# Recognition of a bacterial acetyltransferase by a helical minibinder

The surface covered by this minibinder was a patch of strands and loops, bordered by a helix, on bacterial 2,3,4,5-tetrahydropyridine-2,6-dicarboxylate N-acetyltransferase. The 78-residue binder faced it with helices 1 and 4.

Target sequence: MILNYKEFYPEIHTKAWIAPSADVIGRVKLAEDVSVWFGCVIRADVNEVIIGKNSNIQDLSCIHTDKDSKTIIGENVTVGHKVILHGCKIEDNCLIGMGATILDNAVIGEGSIVGANSLVTYGKVFPPKSLIMGSPAKVVRELSDDEVKGLKEHALHYVEYKNDYKYI

Starting binder sequence: MDRSKPSRLVIAVLMGSTSLDELMAQVREIEREIRDTGDEEAYRIVREKREEAEAAPEEDKREAIMDFANAVHDILRS

Co-folded model of the target and the binder:
């Protein structure tokens, strides 16, 4: 369901896709070829949620904000199933493994991966090309160029997969 | 060897949505490709890691598969 919050309306690019069971509320901007999958909740009532081109938000993920912290997702980002993003910034070409939680003012640097079920605590800033795991999450190693390329390719595959659903 | 396969294994492990059986199938495929390069020391290292992953109990198997992937990463970096 796509809902307004007060005077704020979701801005959804015509090539984006939102699954019927997802809820998208308020100050949300979805760019070209963004997909929001089944059972997701994106609630931008107290601040903005901005999702860049080609990014996918997989089933049952929850995106909220804080009064002082927007949630910003860059281009070519994969957000795995049942992820919680709350007032954080995910830079371009990142992958967030299923079940991870990323809290206010955390920054996931470009071309990084957060392992499944990781907890990224308040204000943590990770450099580009980081392999990030744990609860609390830490850098395990740097990603190779081939690994970084794979993250973008994964997001682009999801653009094609959402087209199977969008144009049924 | 196809360097995209080790990268896909790392992504599959860290994404969390790929079954242990499918992950092990990828492990065995990568092991075979390293064997086929003729690098006997590389093959010995990854074979040991594959055997450890195969023998690991279910709750430890993803960690053991990540150890295999890291060993492959180190081989390909050198």
């Amino acid at each position: 369901m796509i809902l307004n919050y007060k005077e704020f309306y979701p801005e959804i690019h015509t090539k984006a896709w939102i699954a019927p069971s997802a809820d998208v509320i308020g100050r949300v901007k979805l760019a070209e070829d963004v997909s929001v999958w089944f059972g997701c909740v994106i609630r931008a009532d107290v601040n903005e949620v901005i999702i860049g081109k080609n990014s996918n938000i997989q089933d049952l993920s929850c995106i909220h904000t804080d009064k002082d912290s927007k949630t910003i997702i860059g281009e070519n980002v994969t957000v795995g199933h049942k992820v919680i993003l709350h007032g954080c910034k995910i830079e371009d070409n990142c992958l967030i493994g299923m079940g991870a939680t990323i809290l206010d003012n955390a920054v996931i640097g470009e071309g990084s991966i957060v392992g499944a079920n990781s907890l990224v605590t308040y204000g943590k800033v990770f450099p580009p090309k980081s392999l990030i795991m744990g609860s609390p999450a830490k850098v395990v190693r740097e990603l190779s160029d081939d690994e970084v390329k794979g993250l973008k390719e994964h997001a682009l595959h999801y653009v094609e997969y959402k087209n199977d659903y969008k144009y049924i | 060897m196809d360097r995209s396969k080790p990268s896909r294994l790392v992504i599959a492990v860290l994404m969390g949505s790929t079954s242990l059986d499918e992950l092990m199938a990828q492990v065995r495929e990568i092991e075979r490709e390293i064997r086929d390069t003729g690098d006997e020391e590389a093959y010995r290292i990854v074979r040991e890691k594959r055997e450890e992953a195969e023998a690991a109990p279910e709750e430890d198997k993803r960690e053991a598969i990540m150890d295999f992937a890291n060993a492959v990463h180190d081989i390909l970096r050198s």

Structures and outcomes were computed rather than measured, with each effect inferred from a predicted interface. Every mutant was compared with the reference, meaning the best design up to that point. Residues belong to the binder unless assigned to the target.

## The end of helix 1

L14A/R77E was predicted to be strongly advantageous and became the reference. L14, in helix 1, had rested against target I113, G115, L131 and M133. Alanine gave up this packing but kept the backbone hydrogen bond to target A116. M66 now reached target M133, while V10 loosened from target E147. In helix 4, E77 grazed target S144, where arginine had made no lasting contact. A smaller residue 14 may have let the helices settle better, although the substitutions were not separated.

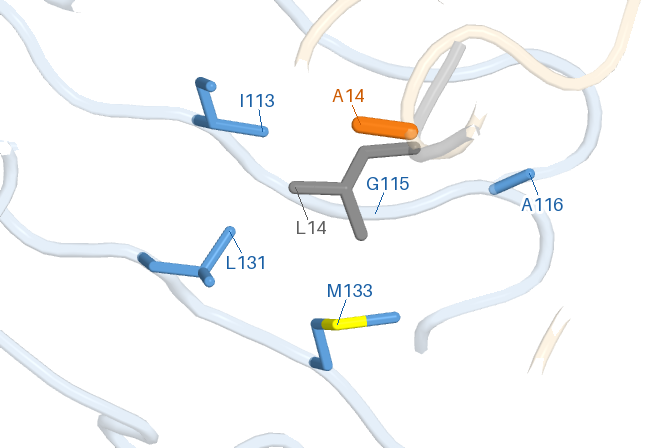
L14A beside target I113, G115, A116, L131 and M133, with the old side chain gray, the new one orange and target residues blue. In every panel, a dashed line is a polar contact in that particular model; the discussion ignores those that don't recur across predictions.

M15T/S17N was predicted to be damaging. Threonine preserved the backbone hydrogen bond to target M98 but lost methionine's packing against target T78, L95 and H154. In the following loop, N17 brushed target H81 as well as the target M98 that serine had grazed. Threonine's polar, branched side chain may have suited this helix end poorly.

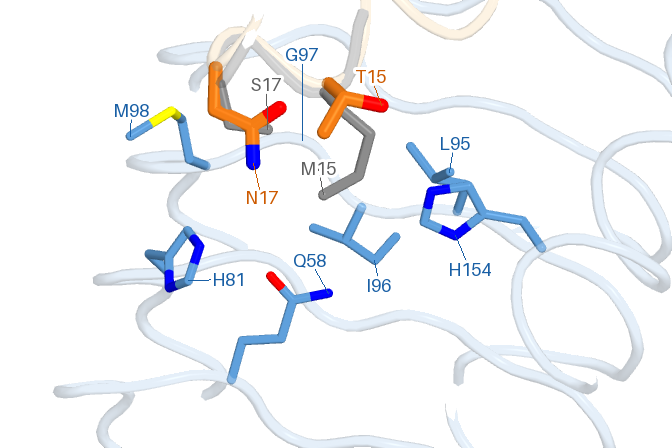
M15T/S17N near target H81, L95, M98 and H154.

## The faces of helices 1 and 4

Severe damage was predicted for V10F/N70Y. V10 had lain lightly against target I113, R141 and E147, and N70 had hydrogen-bonded to target R141. The mutant could not be placed reliably, so crowding by the aromatic rings remained a conjecture.

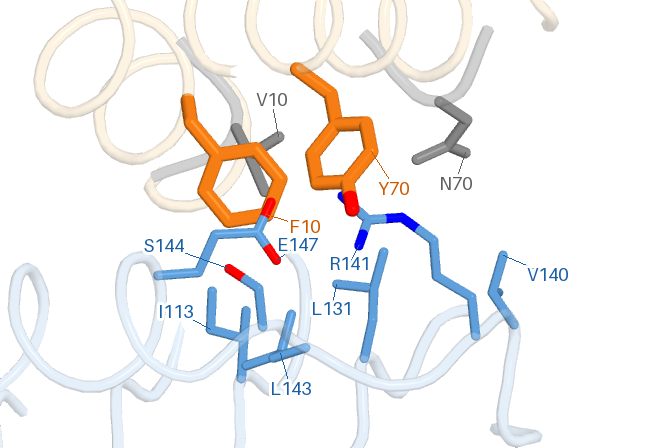
V10F/N70Y near target I113, R141 and E147.

V10F/A14M was also predicted to be very damaging. The binder adopted a different pose, with F10 against target G115 and M133. M14 lay against target G115 and A116, without the backbone hydrogen bond that alanine had made. The added bulk probably displaced helix 1.

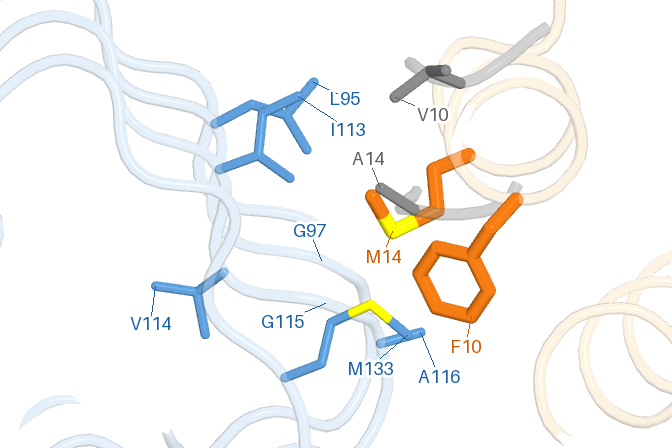
V10F/A14M near target G115, A116 and M133.

For M15Q/H73Q, the prediction was again strongly damaging. Q15 kept its backbone bond but traded methionine's nonpolar packing for a hydrogen bond to target H154. H73 had hydrogen-bonded to target R141 and leaned on target S144, whereas Q73 bonded to target E147. The new hydrogen bonds apparently did not repay what was lost.

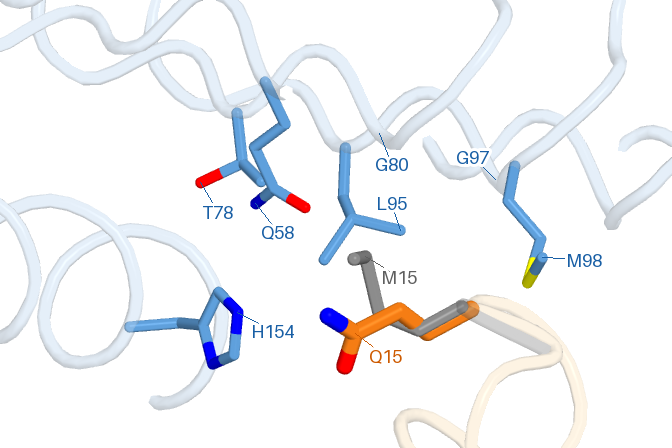
M15Q among target T78, L95, M98 and H154.

## The loop and its neighbouring contacts

S17D/I30V was predicted to be advantageous, and both substitutions entered the reference. Serine had only grazed target M98, while aspartate also came within reach of target Q58 and H81. M15 lost its packing against target H154. Position 30, in helix 2, made no persistent target contact before or after. A carboxylate near polar side chains was a plausible source of the gain, but such light contacts did not establish it.

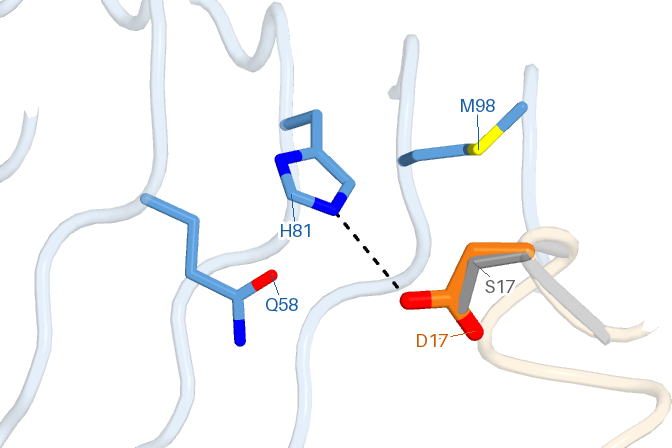
S17D beside target Q58, H81 and M98.

A14L/E77T was computed to be damaging. Leucine recovered its packing against target I113, G115, L131 and M133, and M66 lost hold of target M133. T77 skimmed target S144 as glutamate had. As in the first mutant, L14 and M66 appeared to compete for the same target methionine, though the lost charge at 77 could also have mattered.

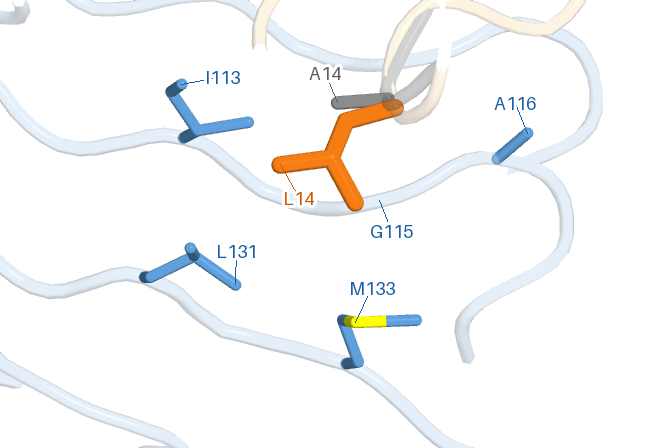
A14L beside target I113, G115, A116, L131 and M133.

I11T/G16L was predicted to be highly damaging, and its placement was uncertain. I11 had covered G150 and L151 on the target helix, while G16 had just met target M98 and A116. Threonine offers less nonpolar surface than isoleucine, and leucine lacks glycine's backbone freedom, so either could have unsettled the fit.

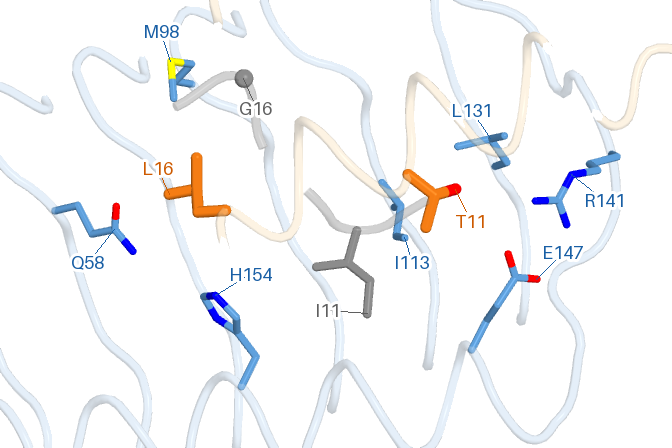
I11T/G16L near target M98, I113, L131, E147 and H154.

Heavy damage was likewise predicted for V10A/H73Y, which yielded no dependable pose. Alanine shortened a side chain that had lightly touched target I113, R141 and E147. Tyrosine may have been unable to reproduce histidine's hydrogen bond and packing with target R141.

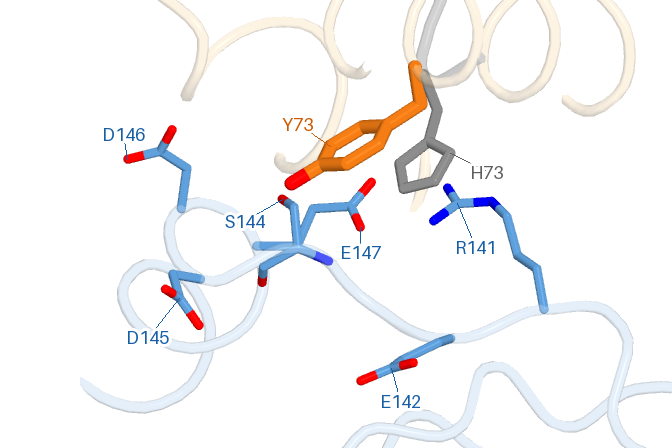
H73Y laid onto the earlier design's pose, near target R141, S144 and E147.

A14S/G16N was predicted to be severely damaging. The pose changed: S14 lost the backbone bond to target A116 and merely brushed target L95, while N16 gave up glycine's light contacts with target M98 and A116. The junction of helix and loop may have depended on alanine's helical preference, glycine's flexibility, or both.

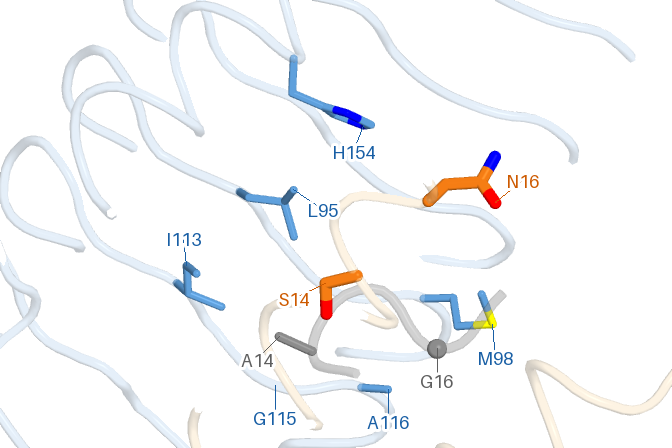
A14S/G16N near target L95, M98 and A116.

The prediction for V10F/D17H was strongly damaging, with no trustworthy placement. Histidine removed the negative charge near target Q58 and H81, and phenylalanine enlarged the residue beside target I113, R141 and E147. Every mutant containing V10F had fared very poorly, suggesting limited room there, although it was never tested alone.

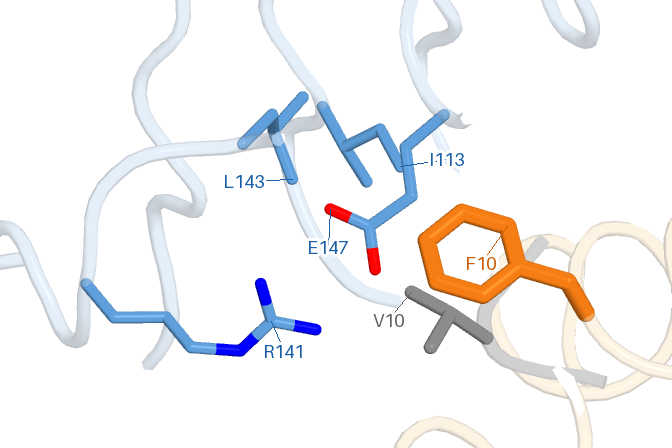
V10F beside target I113, R141, L143 and E147.

## Along helix 1 and into the loop

S7A/M15A was predicted to be advantageous and was carried forward. A7 gave up serine's hydrogen bond to the backbone of target E147 and nestled against target D146 and E147. A15 lost contact with target T78 but retained target L95 and the backbone bond to target M98. N70 also gained packing against target R141. The alanines may have stabilized helix 1 while preserving its most useful contacts.

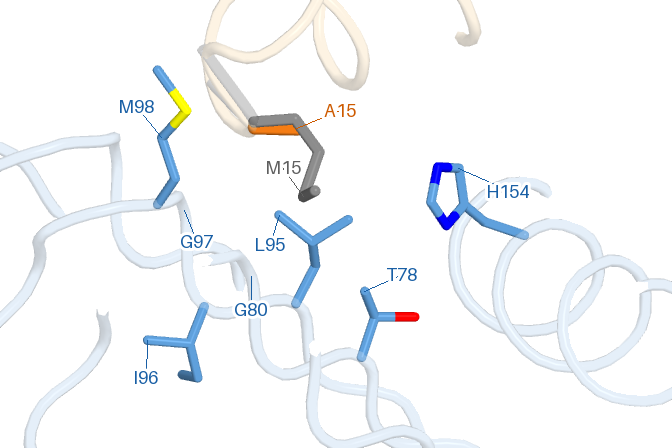
M15A among target T78, L95, M98 and H154.

A15M/R35K was predicted to be tolerated, with essentially no change, and the reference stood. Methionine added contacts with target T78 and G80, while position 35 in helix 2 stayed out of steady contact. The extra packing seemed to bring little, which hinted that S7A had contributed to the preceding gain.

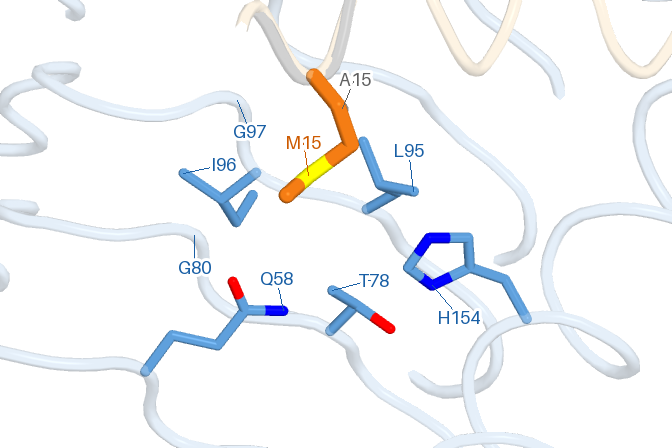
A15M beside target T78, G80 and L95.

G16Y/D17E was predicted to be very damaging. Tyrosine pressed against target M98 and A116, which glycine had only skimmed, and A15 lost its backbone bond to target M98. In the reference, D17 now lay against target H81 and hydrogen-bonded to it, but the longer E17 bonded to target H154 instead. A bulkier loop may have levered the helix end out of position.

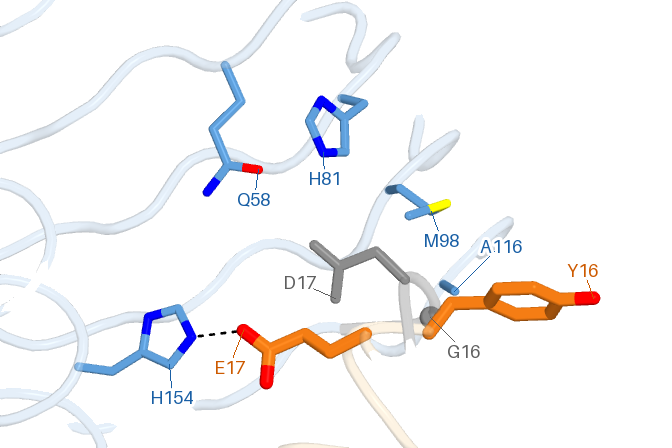
G16Y/D17E near target H81, M98, A116 and H154.

## Helix 4 and the target strands

Damage was predicted for M66Q/E77Q. Q66 still lay against target M133 and Q77 still grazed target S144, but N70 lost its packing against target R141. These modest shifts explained little, though polar glutamine was probably a poorer partner for the target methionine.

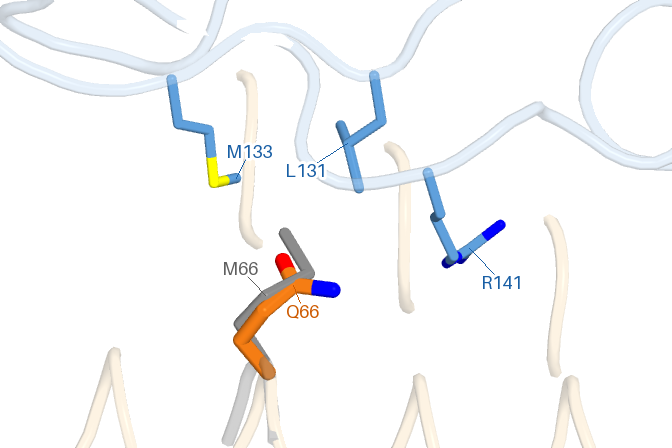
M66Q beside target L131, M133 and R141.

A15M/H73E was predicted to be damaging. M15 again added contacts with target T78 and G80. E73 lost histidine's contacts with target R141 and S144 and sat against the like-charged target E147. R3 exchanged packing for a salt bridge with target D146, but D17 lost its bond to target H81 and M66 left target M133. Because A15M had been tolerated earlier, H73E was the likelier cause.

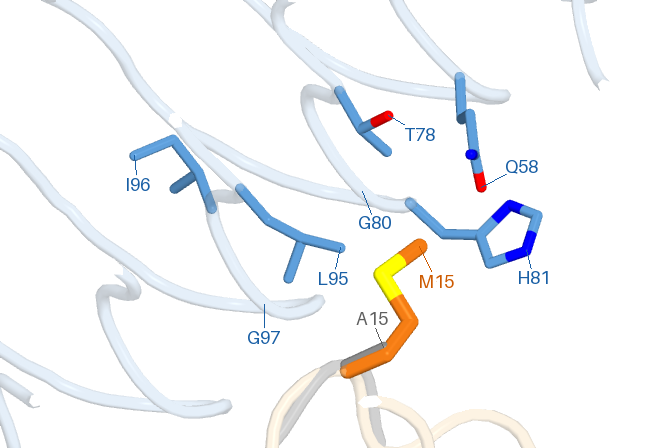
A15M near target T78, G80, H81 and L95.

## The assembled interface

The best design carried S7A/L14A/M15A/S17D/I30V/R77E. It was predicted to be far better than the start, and its interface was modelled with confidence.

Final binder sequence: MDRSKPARLVIAVAAGDTSLDELMAQVREVEREIRDTGDEEAYRIVREKREEAEAAPEEDKREAIMDFANAVHDILES

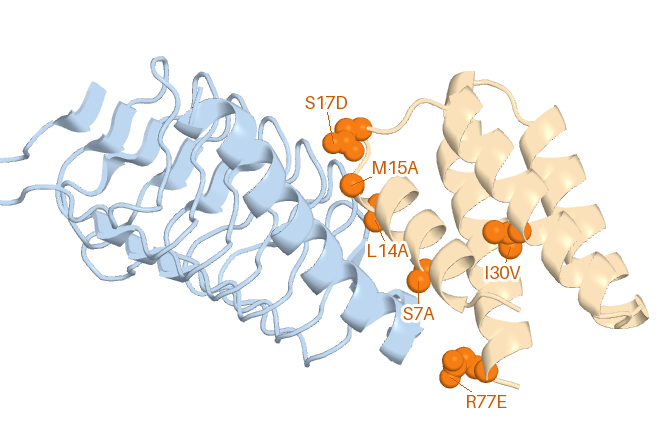
The final complex, with the target pale blue, the binder pale orange and side chains that differ from the start as orange spheres.

The predictions favored a helix 1 with compact side chains, whose backbone at positions 14 and 15 hydrogen-bonded to target A116 and M98. Alanine suited positions 7 and 14, and either alanine or methionine served at 15 against target L95. V10 and I11 supplied aliphatic packing on the target helix. In the loop, the preferred pair was glycine at 16 and a short acidic residue at 17, facing target H81. On helix 4, nonpolar M66 met target M133, while N70 and H73 hydrogen-bonded to target R141.

Disfavored designs carried bulk at 10, 14 or 16, polar replacements at 11, 14, 15 or 66, tyrosine at 70 or 73, or glutamine or glutamate at 73. Since substitutions came in pairs, these preferences remained inferences, but together they favored preserving the backbone hydrogen bonds over adding side-chain contact.